The surface that this binder covers is made mostly of loops. One stretch runs from a strand into a proline, a lysine and a serine, another presents two prolines and a valine, and a third carries a glutamine, a glycine and an arginine. They belong to the bacterial UPF0235 protein KKG35_11820, and the binder is a helical miniprotein of 86 residues. All structures and binding effects described here are computed predictions, and none has been measured.

Target sequence: MPYLSAGGDNAVLLEIYVQPKSSKNRVCGIHNRMLKIAITAPPVDGKANSQITAFLAKLFRVPKSAVTLVSGLQGRTKKVSVSGINLEQARAVLSTIL

Starting binder sequence: MSLEEFQEFVVDLYYDVFDEVAENSNLDTDGEEFKYLFKEEFKKKLVEKIKEKGGLSEDQYEYLRDFLYAFFKNDEEAFELLREIR

Here is the predicted structure of the unmutated complex.
């Protein structure tokens, strides 16, 4: 999983690629070694970023505050930190949906 | 084009222009110079694409208006661009 790496003692780093969609948020697969995620919110007023953090928090069953954008605040390629989960747990979650 | 397809088109264009400016300029994407160039290029491409499309329906115009107000955070800049498109 090239898009997933250790982010410290009890955290992971995700590299994501945002795809605009009008229907619903979902994991769509892999794009250019990144986790491709459909997001319905536009990239204005922090709306897309807020949806991304909420979506990933729900996916990994962590509080929204545990999900932090590390880079790519305005772009479609983003690096995200998820604390409260280790690499093995994150792989297990992603393996069930990919 | 449906409203949903237009919404996806606007957001895809935003990201496509962002990626193009980032690749071509080598600027810090959090820097003010990058933000200025991205904004100017997005305005330019948006006008080009809307003219190629042949205009906007009322629903599409209203969506784009709301998007641009949020994007610019400046009513005068958004209004000027909408006038050029209309």
């Amino acid at each position: 999983m090239p898009y997933l790496s250790a982010g410290g003692d009890n955290a992971v780093l995700l590299e994501i690629y945002v795809q605009p969609k009008s229907s619903k948020n979902r994991v769509c697969g892999i794009h250019n070694r990144m986790l491709k995620i459909a997001i319905t919110a536009p990239p204005v007023d922090g709306k897309a970023n807020s949806q991304i953090t909420a979506f990933l928090a729900k996916l990994f069953r962590v509080p929204k505050s545990a999900v932090t954008l590390v880079s790519g605040l305005q772009g479609r390629t983003k690096k995200v930190s998820v604390s409260g989960i280790n690499l093995e747990q994150a792989r297990a979650v992603l393996s069930t949906i990919l | 084009m449906s409203l949903e397809e237009f919404q996806e088109f606007v957001v895809d264009l935003y990201y496509d222009v962002f990626d193009e400016v980032a690749e071509n300029s080598n600027l810090d994407t959090d820097g003010e110079e990058f933000k200025y160039l991205f904004k100017e290029e997005f305005k330019k491409k948006l006008v080009e694409k809307i003219k190629e499309k042949g205009g906007l329906s009322e629903d599409q115009y209203e969506y784009l208006r709301d998007f641009l107000y949020a994007f610019f955070k400046n009513d005068e800049e958004a209004f000027e661009l909408l006038r050029e498109i209309r």

Each trial alters the best design so far, and a change is carried forward only if it improves predicted binding.

Trial 1 changes Glu4 to Met in the binder's first helix, where the glutamate rests against the target's Ser22. The predicted affinity equals that of the starting design, or nearly so, and Glu4 stays. Methionine touches the same serine, which suggests that this contact does not need a negative charge.

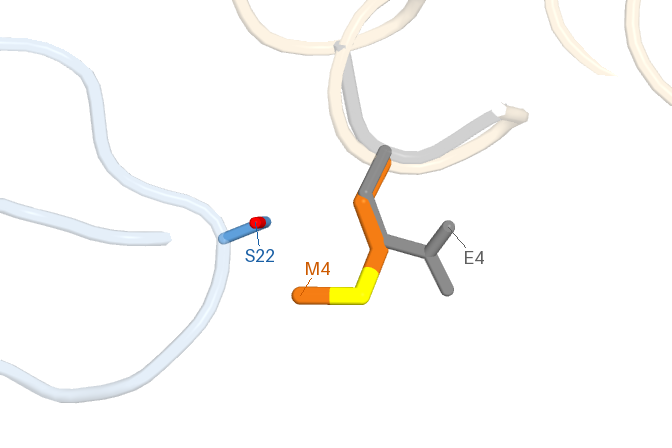
Glu4 to Met beside the target's Ser22, with the old side chain in gray, the new one in orange and the target in blue. Each close-up shows one of several predicted models, with close polar atoms joined by dashes; the text goes by what most predictions agree on, which may be fewer bonds.

Trial 2 changes Glu8 to Asp, shortening a side chain that lies against the target's Lys21 and hydrogen bonds to both the backbone and side chain of Ser22. The variant is predicted to bind about equally well, so Glu8 stays. Aspartate still touches Lys21 but loses the bonds to Ser22. Nearby contacts shift, and a new salt bridge from the binder's Asp12 to Lys21 may offset the loss.

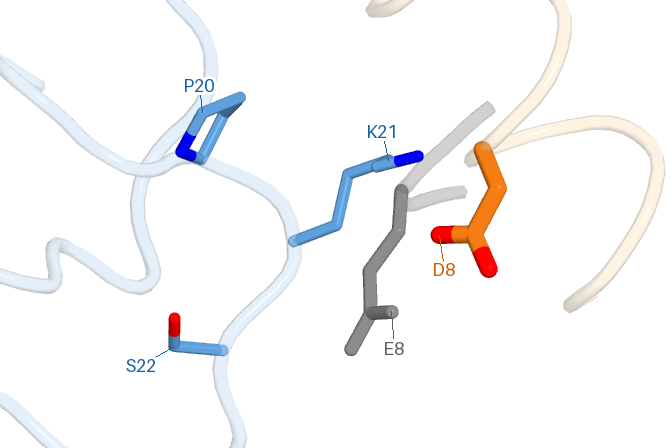
Glu8 to Asp, with the target's Pro20, Lys21 and Ser22.

Trial 3 changes Tyr14 to Phe in the first helix. The tyrosine leans on the target's Pro43 and hydrogen bonds to the backbone of Gln74. Versus the starting design, the variant is expected to be a far weaker binder, and it is dropped. It cannot be placed on the target with confidence. Since phenylalanine lacks only the hydroxyl, that group probably helps to position the helix.

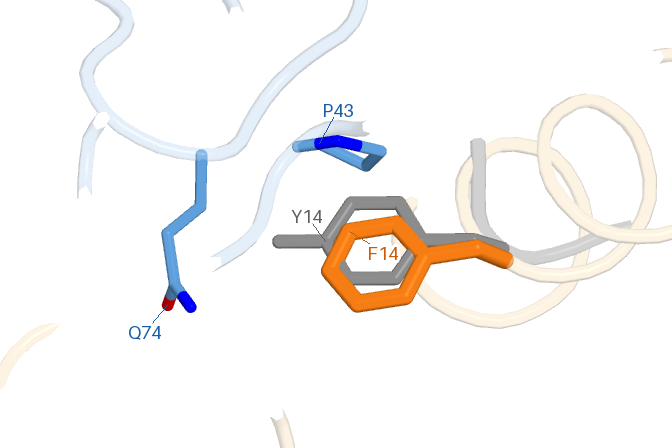
Tyr14 to Phe, with the target's Pro43 and Gln74.

Trial 4 changes Phe71 to Val in the binder's third helix, where the ring covers the target's Val44. The change seems to hurt predicted binding badly, and Phe71 stays. No reliable arrangement of the complex emerges. Valine is also hydrophobic, so the likely problem is its shorter reach, perhaps together with its poorer fit to a helix.

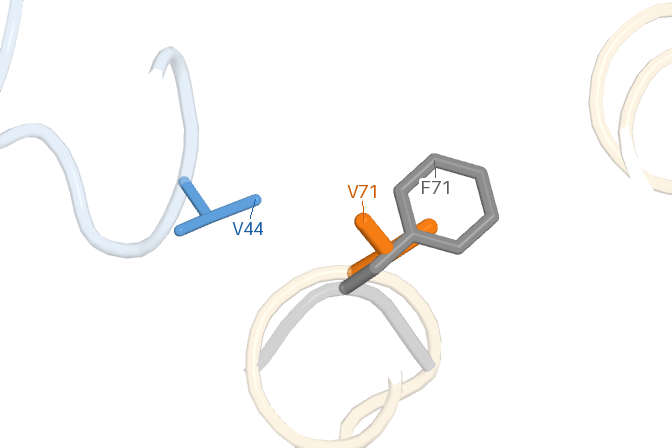
Phe71 to Val near the target's Val44, with the variant superimposed on the earlier design's pose.

Trial 5 changes Tyr15 to Ile. From the first helix, this tyrosine reaches all three stretches of the target, touching Val18, Pro20, Pro43, Gly75 and Arg76. The predicted affinity with isoleucine trails far behind that of the starting design, and the change is discarded. Where the variant would sit is uncertain. A branched aliphatic side chain presumably cannot fill the space that suits a long, flat ring.

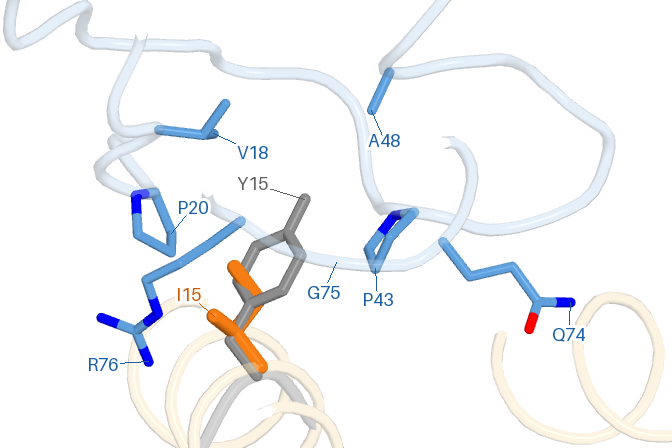
Tyr15 to Ile, overlaid on the earlier design's pose, with the target's Val18, Pro20, Pro43, Ala48, Gln74, Gly75 and Arg76.

Trial 6 changes Val11 to Ser, one helical turn before Tyr15, where the valine meets the target's Pro20, Pro42 and Pro43. The variant is predicted to bind better, and it becomes the best design so far. Serine still touches Pro20 and Pro43. The binder's Asp12 gains a hydrogen bond to the target's Gln19 and a salt bridge to Arg76, and the binder's Phe67 now reaches Pro43, although its Tyr14 loses the bond to the Gln74 backbone. A smaller side chain may let the binder settle more comfortably against the rigid prolines.

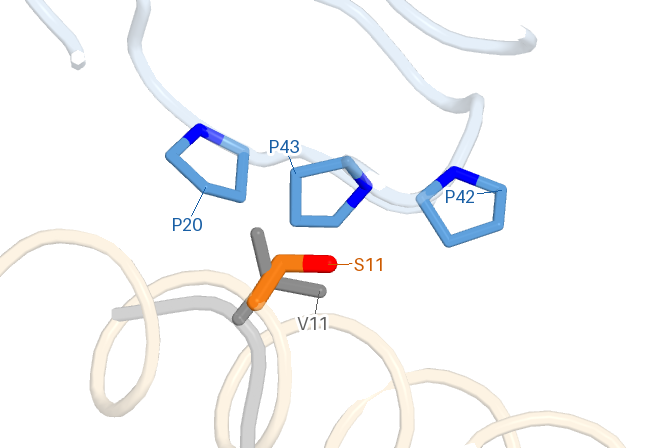
Val11 to Ser, with the target's Pro20, Pro42 and Pro43.

Trial 7 changes the new Ser11 to Tyr, at its place against the target's Pro20 and Pro43. Versus the best design so far, this variant is predicted to be much the weaker binder, so Ser11 stays. Tyrosine keeps those contacts and adds the target's Ala41 and Pro42, while the binder's Phe67 loses Pro42. The large ring may wedge the surfaces apart, so touching more residues need not mean fitting better.

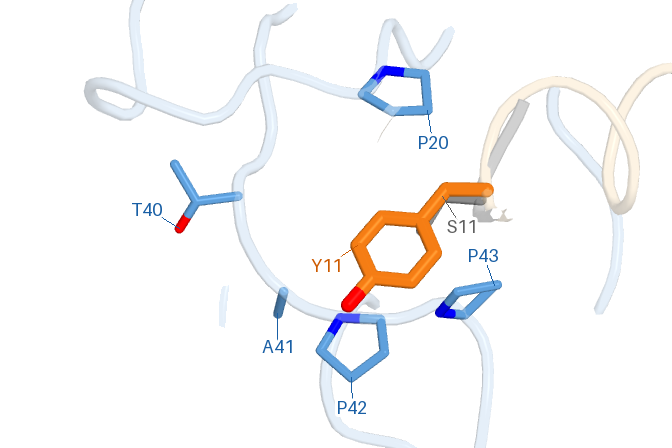
Ser11 to Tyr, with the target's Pro20, Thr40, Ala41, Pro42 and Pro43.

Trial 8 changes Phe18 to Trp, further along the first helix, where the ring lies over the target's Gln74 and Gly75. The change seems to do next to nothing for predicted binding, and Phe18 stays. Tryptophan covers the same residues. Glycine leaves the backbone exposed, and either flat ring can apparently lie against it.

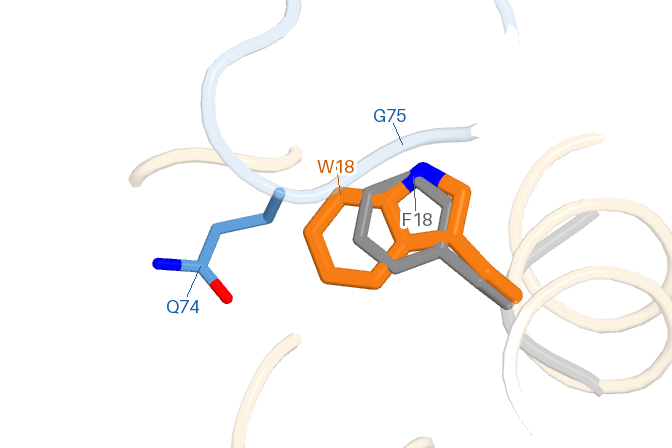
Phe18 to Trp, with the target's Gln74 and Gly75.

Trial 9 changes Phe67 to Asp in the third helix, where the phenylalanine sits against the target's Pro42, Pro43 and Val44. The computed affinity falls far short of that of the best design so far, and the change is rejected. The variant has no dependable placement on the target. A short, charged side chain probably gives up the hydrophobic packing and finds no partner on this nonpolar patch to repay the cost of shedding water.

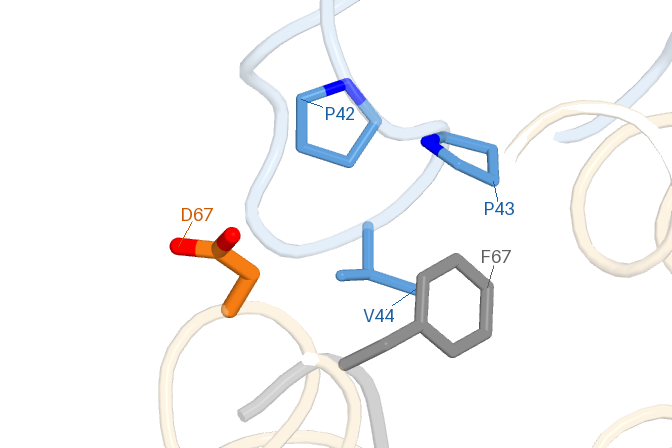
Phe67 to Asp, with the target's Pro42, Pro43 and Val44.

Trial 10 changes Asp12 to Met in the first helix. The aspartate touches the target's Pro20, hydrogen bonds to Gln19, and holds Arg76 through a salt bridge and a backbone hydrogen bond. The variant is expected to bind better, and Met12 is carried forward with Ser11. Methionine keeps only the Pro20 contact, but the binder's Tyr14 regains its bond to the target's Gln74 backbone, and the binder's Asp19 now rests against Arg76. A nonpolar side chain plausibly suits the proline ring, and the lost polar bonds may have been worth little in competition with water.

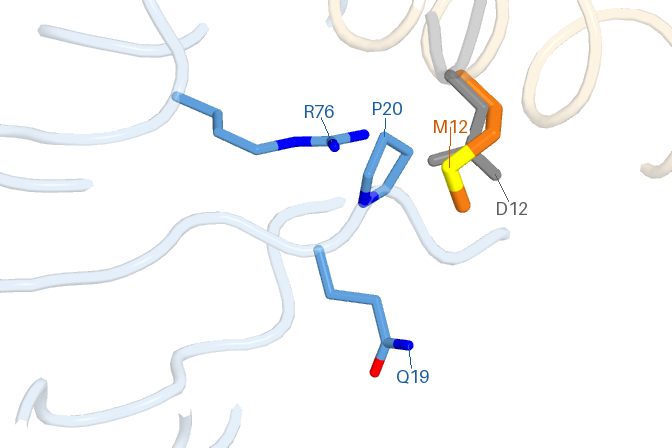
Asp12 to Met, with the target's Gln19, Pro20 and Arg76.

Trial 11 changes Glu40 to Lys in the binder's second helix, where the glutamate has no lasting contact with the target. Versus the best design so far, the variant is modelled as about an equally good binder, and Glu40 stays. Lysine finds no steady partner on the target either, which likely explains why reversing the charge matters so little.

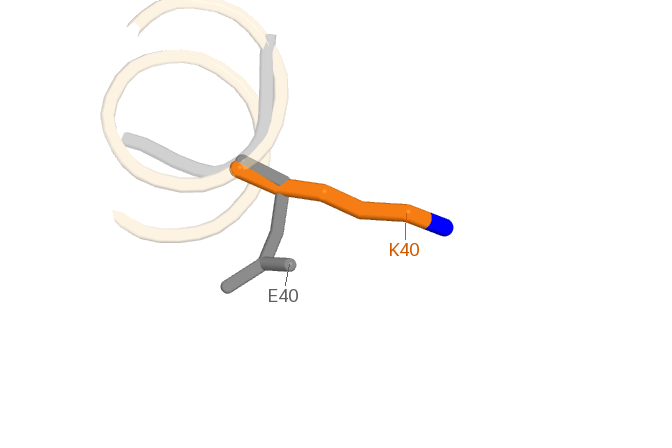
Glu40 to Lys, with no target residue near enough to be drawn.

Trial 12 changes Tyr14 to Phe again, now with Ser11 and Met12 in place. Here the tyrosine touches the target's Pro43 and hydrogen bonds to both the backbone and side chain of Gln74. The change seems to hurt predicted binding, and Tyr14 stays. Phenylalanine keeps the Pro43 contact but cannot make the hydrogen bonds, which again points to the hydroxyl. The penalty is smaller than in trial 3, perhaps because the rest of the interface now holds the binder in position.

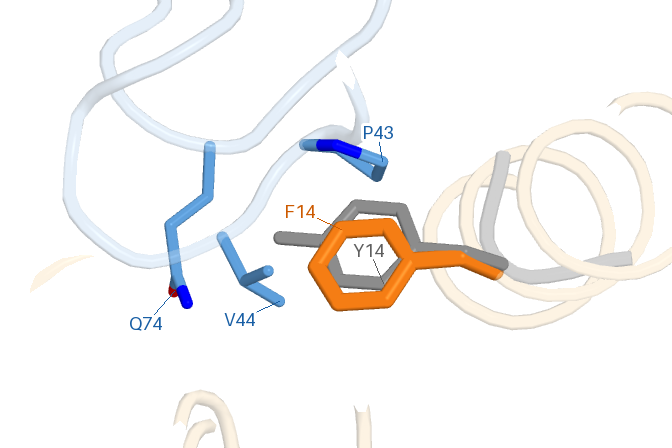
Tyr14 to Phe, with the target's Pro43, Val44 and Gln74.

Trial 13 changes Phe71 to Val in this same design, where the ring still covers the target's Val44. The predicted affinity trails that of the best design so far, though by less than in trial 4, and Phe71 is kept. Valine only grazes Val44, as expected from its shorter reach. The binder's Tyr14 also loses its bond to the target's Gln74 backbone, so the effect may spread across the interface.

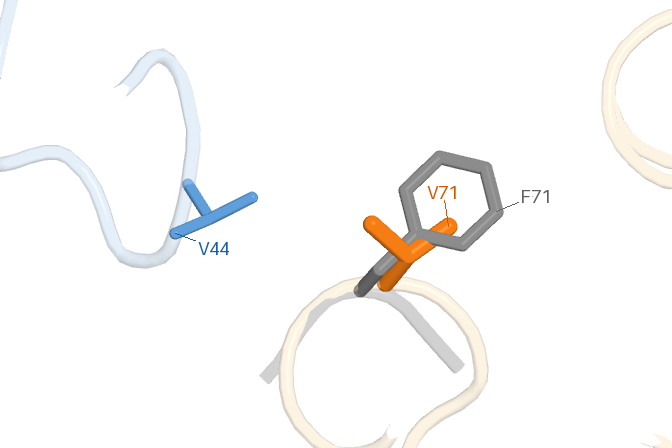
Phe71 to Val, with the target's Val44.

Trial 14 changes Asp19 to Glu in the first helix, where the aspartate lies against the target's Arg76 and forms a salt bridge with it. The variant is predicted to bind worse, so Asp19 stays. Glutamate keeps the salt bridge but loses the close packing, and the bond from the binder's Tyr14 to the target's Gln74 backbone disappears. Because the charge is unchanged, the extra length is the likely cause.

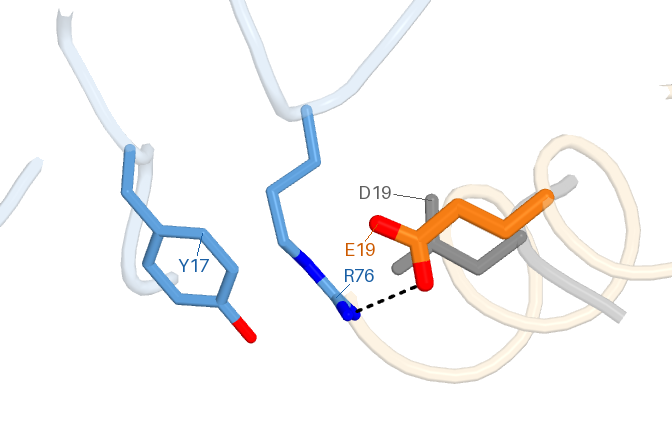
Asp19 to Glu, with the target's Tyr17 and Arg76.

Trial 15 changes the binder's Lys43 to Arg in the second helix, at a position that makes no regular contact with the target. Versus the best design so far, the variant is expected to be about as good a binder, and the lysine stays. Arginine preserves the charge and likewise fails to engage the target, so the interface presumably feels little difference.

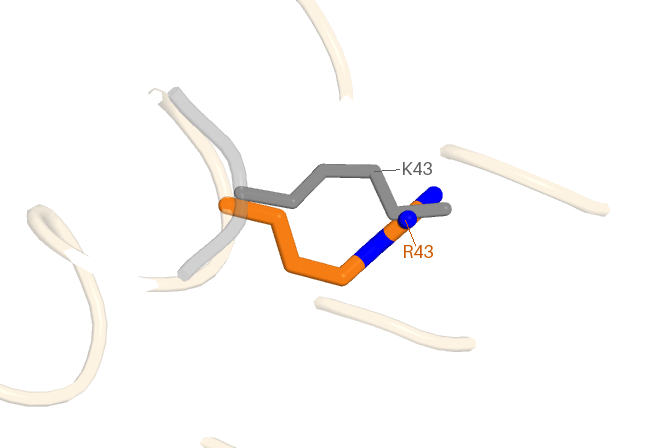
Lys43 to Arg, with no target residue close enough to appear.

Trial 16 changes Tyr15 to Trp, with the tyrosine still set among the target's Val18, Pro20, Pro43, Gly75 and Arg76. The change seems to hurt predicted binding severely, and Tyr15 stays. The modelled complex is too uncertain for its contacts to be read. Tryptophan may be too broad for this space, and like isoleucine it lacks the hydroxyl. Together the two variants suggest that neither hydrophobicity nor an aromatic ring is enough here.

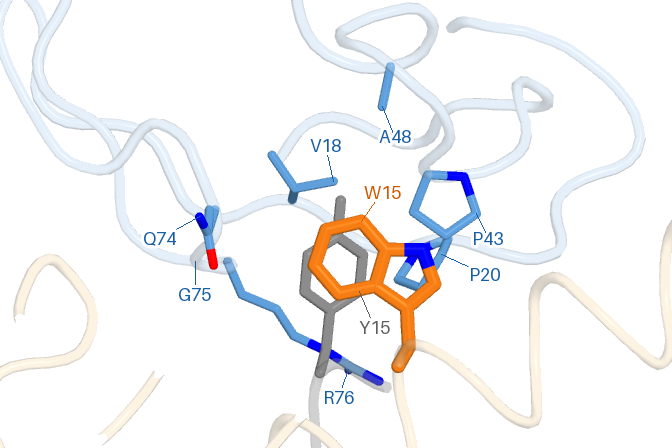
Tyr15 to Trp, with the target's Val18, Pro20, Pro43, Ala48, Gln74, Gly75 and Arg76.

Trial 17 changes Ser2 to Asn in the loop at the binder's amino terminus, where the serine has no persistent target contact. The predicted affinity roughly equals that of the best design so far, and Ser2 stays. Asparagine also remains outside the interface, where one small polar residue probably serves as well as another.

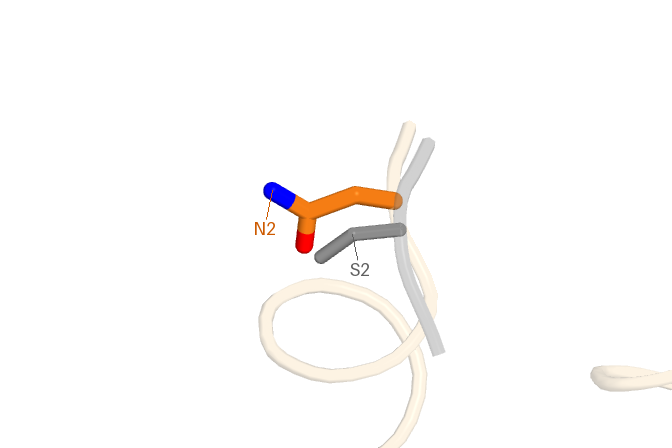
Ser2 to Asn, with no target residue near enough to be shown.

Trial 18 changes Met12 to Leu, where the methionine rests on the target's Pro20. The variant is predicted to bind about equally well, and Met12 stays. Leucine makes the same contact, which supports the idea that nonpolar character matters more at this position than exact shape.

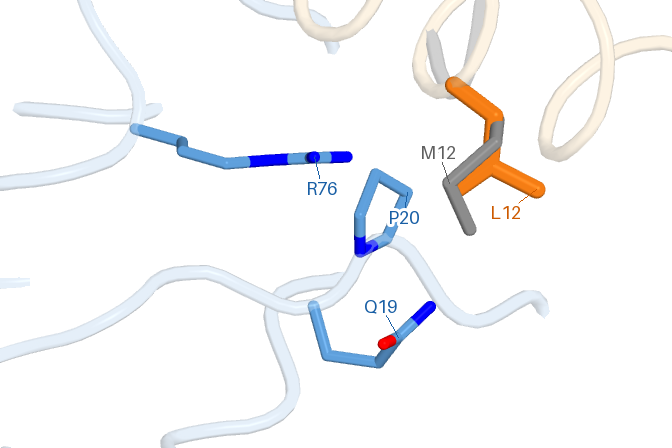
Met12 to Leu, with the target's Gln19, Pro20 and Arg76.

The best design overall carries two changes, Val11 to Ser and Asp12 to Met. It is predicted to bind far better than the starting design, and its interface is modelled with confidence.

Its sequence is: MSLEEFQEFVSMLYYDVFDEVAENSNLDTDGEEFKYLFKEEFKKKLVEKIKEKGGLSEDQYEYLRDFLYAFFKNDEEAFELLREIR

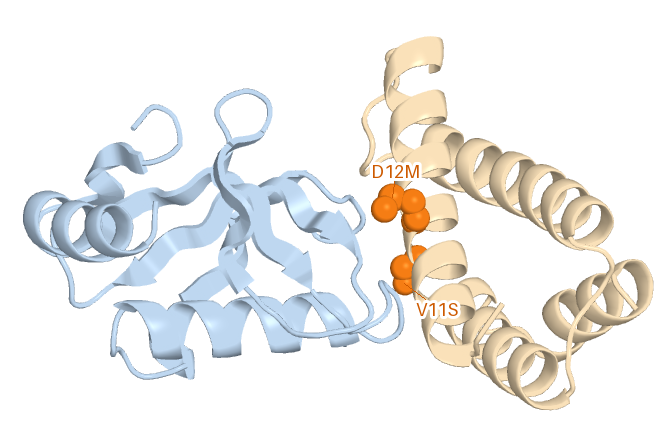
The whole final complex, with the target in pale blue, the binder in pale orange and the changed side chains, Ser11 and Met12, as orange spheres.

For this target, the predictions favor a binder that lays aromatic side chains across the loops. On the first helix, Tyr15 fits where the three stretches of the target meet, and Tyr14 offers a ring to the target's Pro43 and a hydroxyl to Gln74. On the third helix, Phe67 and Phe71 cover the nonpolar patch from the target's Pro42 to Val44. Around these anchors, the predictions favor a small residue such as serine at binder position 11, methionine or leucine at 12 against the target's Pro20, and the short acid aspartate at 19 against the target's Arg76. The binder's Asp16 also pairs with that arginine, though no trial tests it.

There is more freedom at binder position 18, where phenylalanine and tryptophan fare alike, and the changes tried at 4 and 8, or away from the interface at 2, 40 and 43, make little predicted difference. What the predictions advise against is bulk at position 11, losing the hydroxyl at 14, reshaping the tyrosine at 15, lengthening the acid at 19, a short charged residue at 67, and a side chain at 71 too short to cover the target's Val44.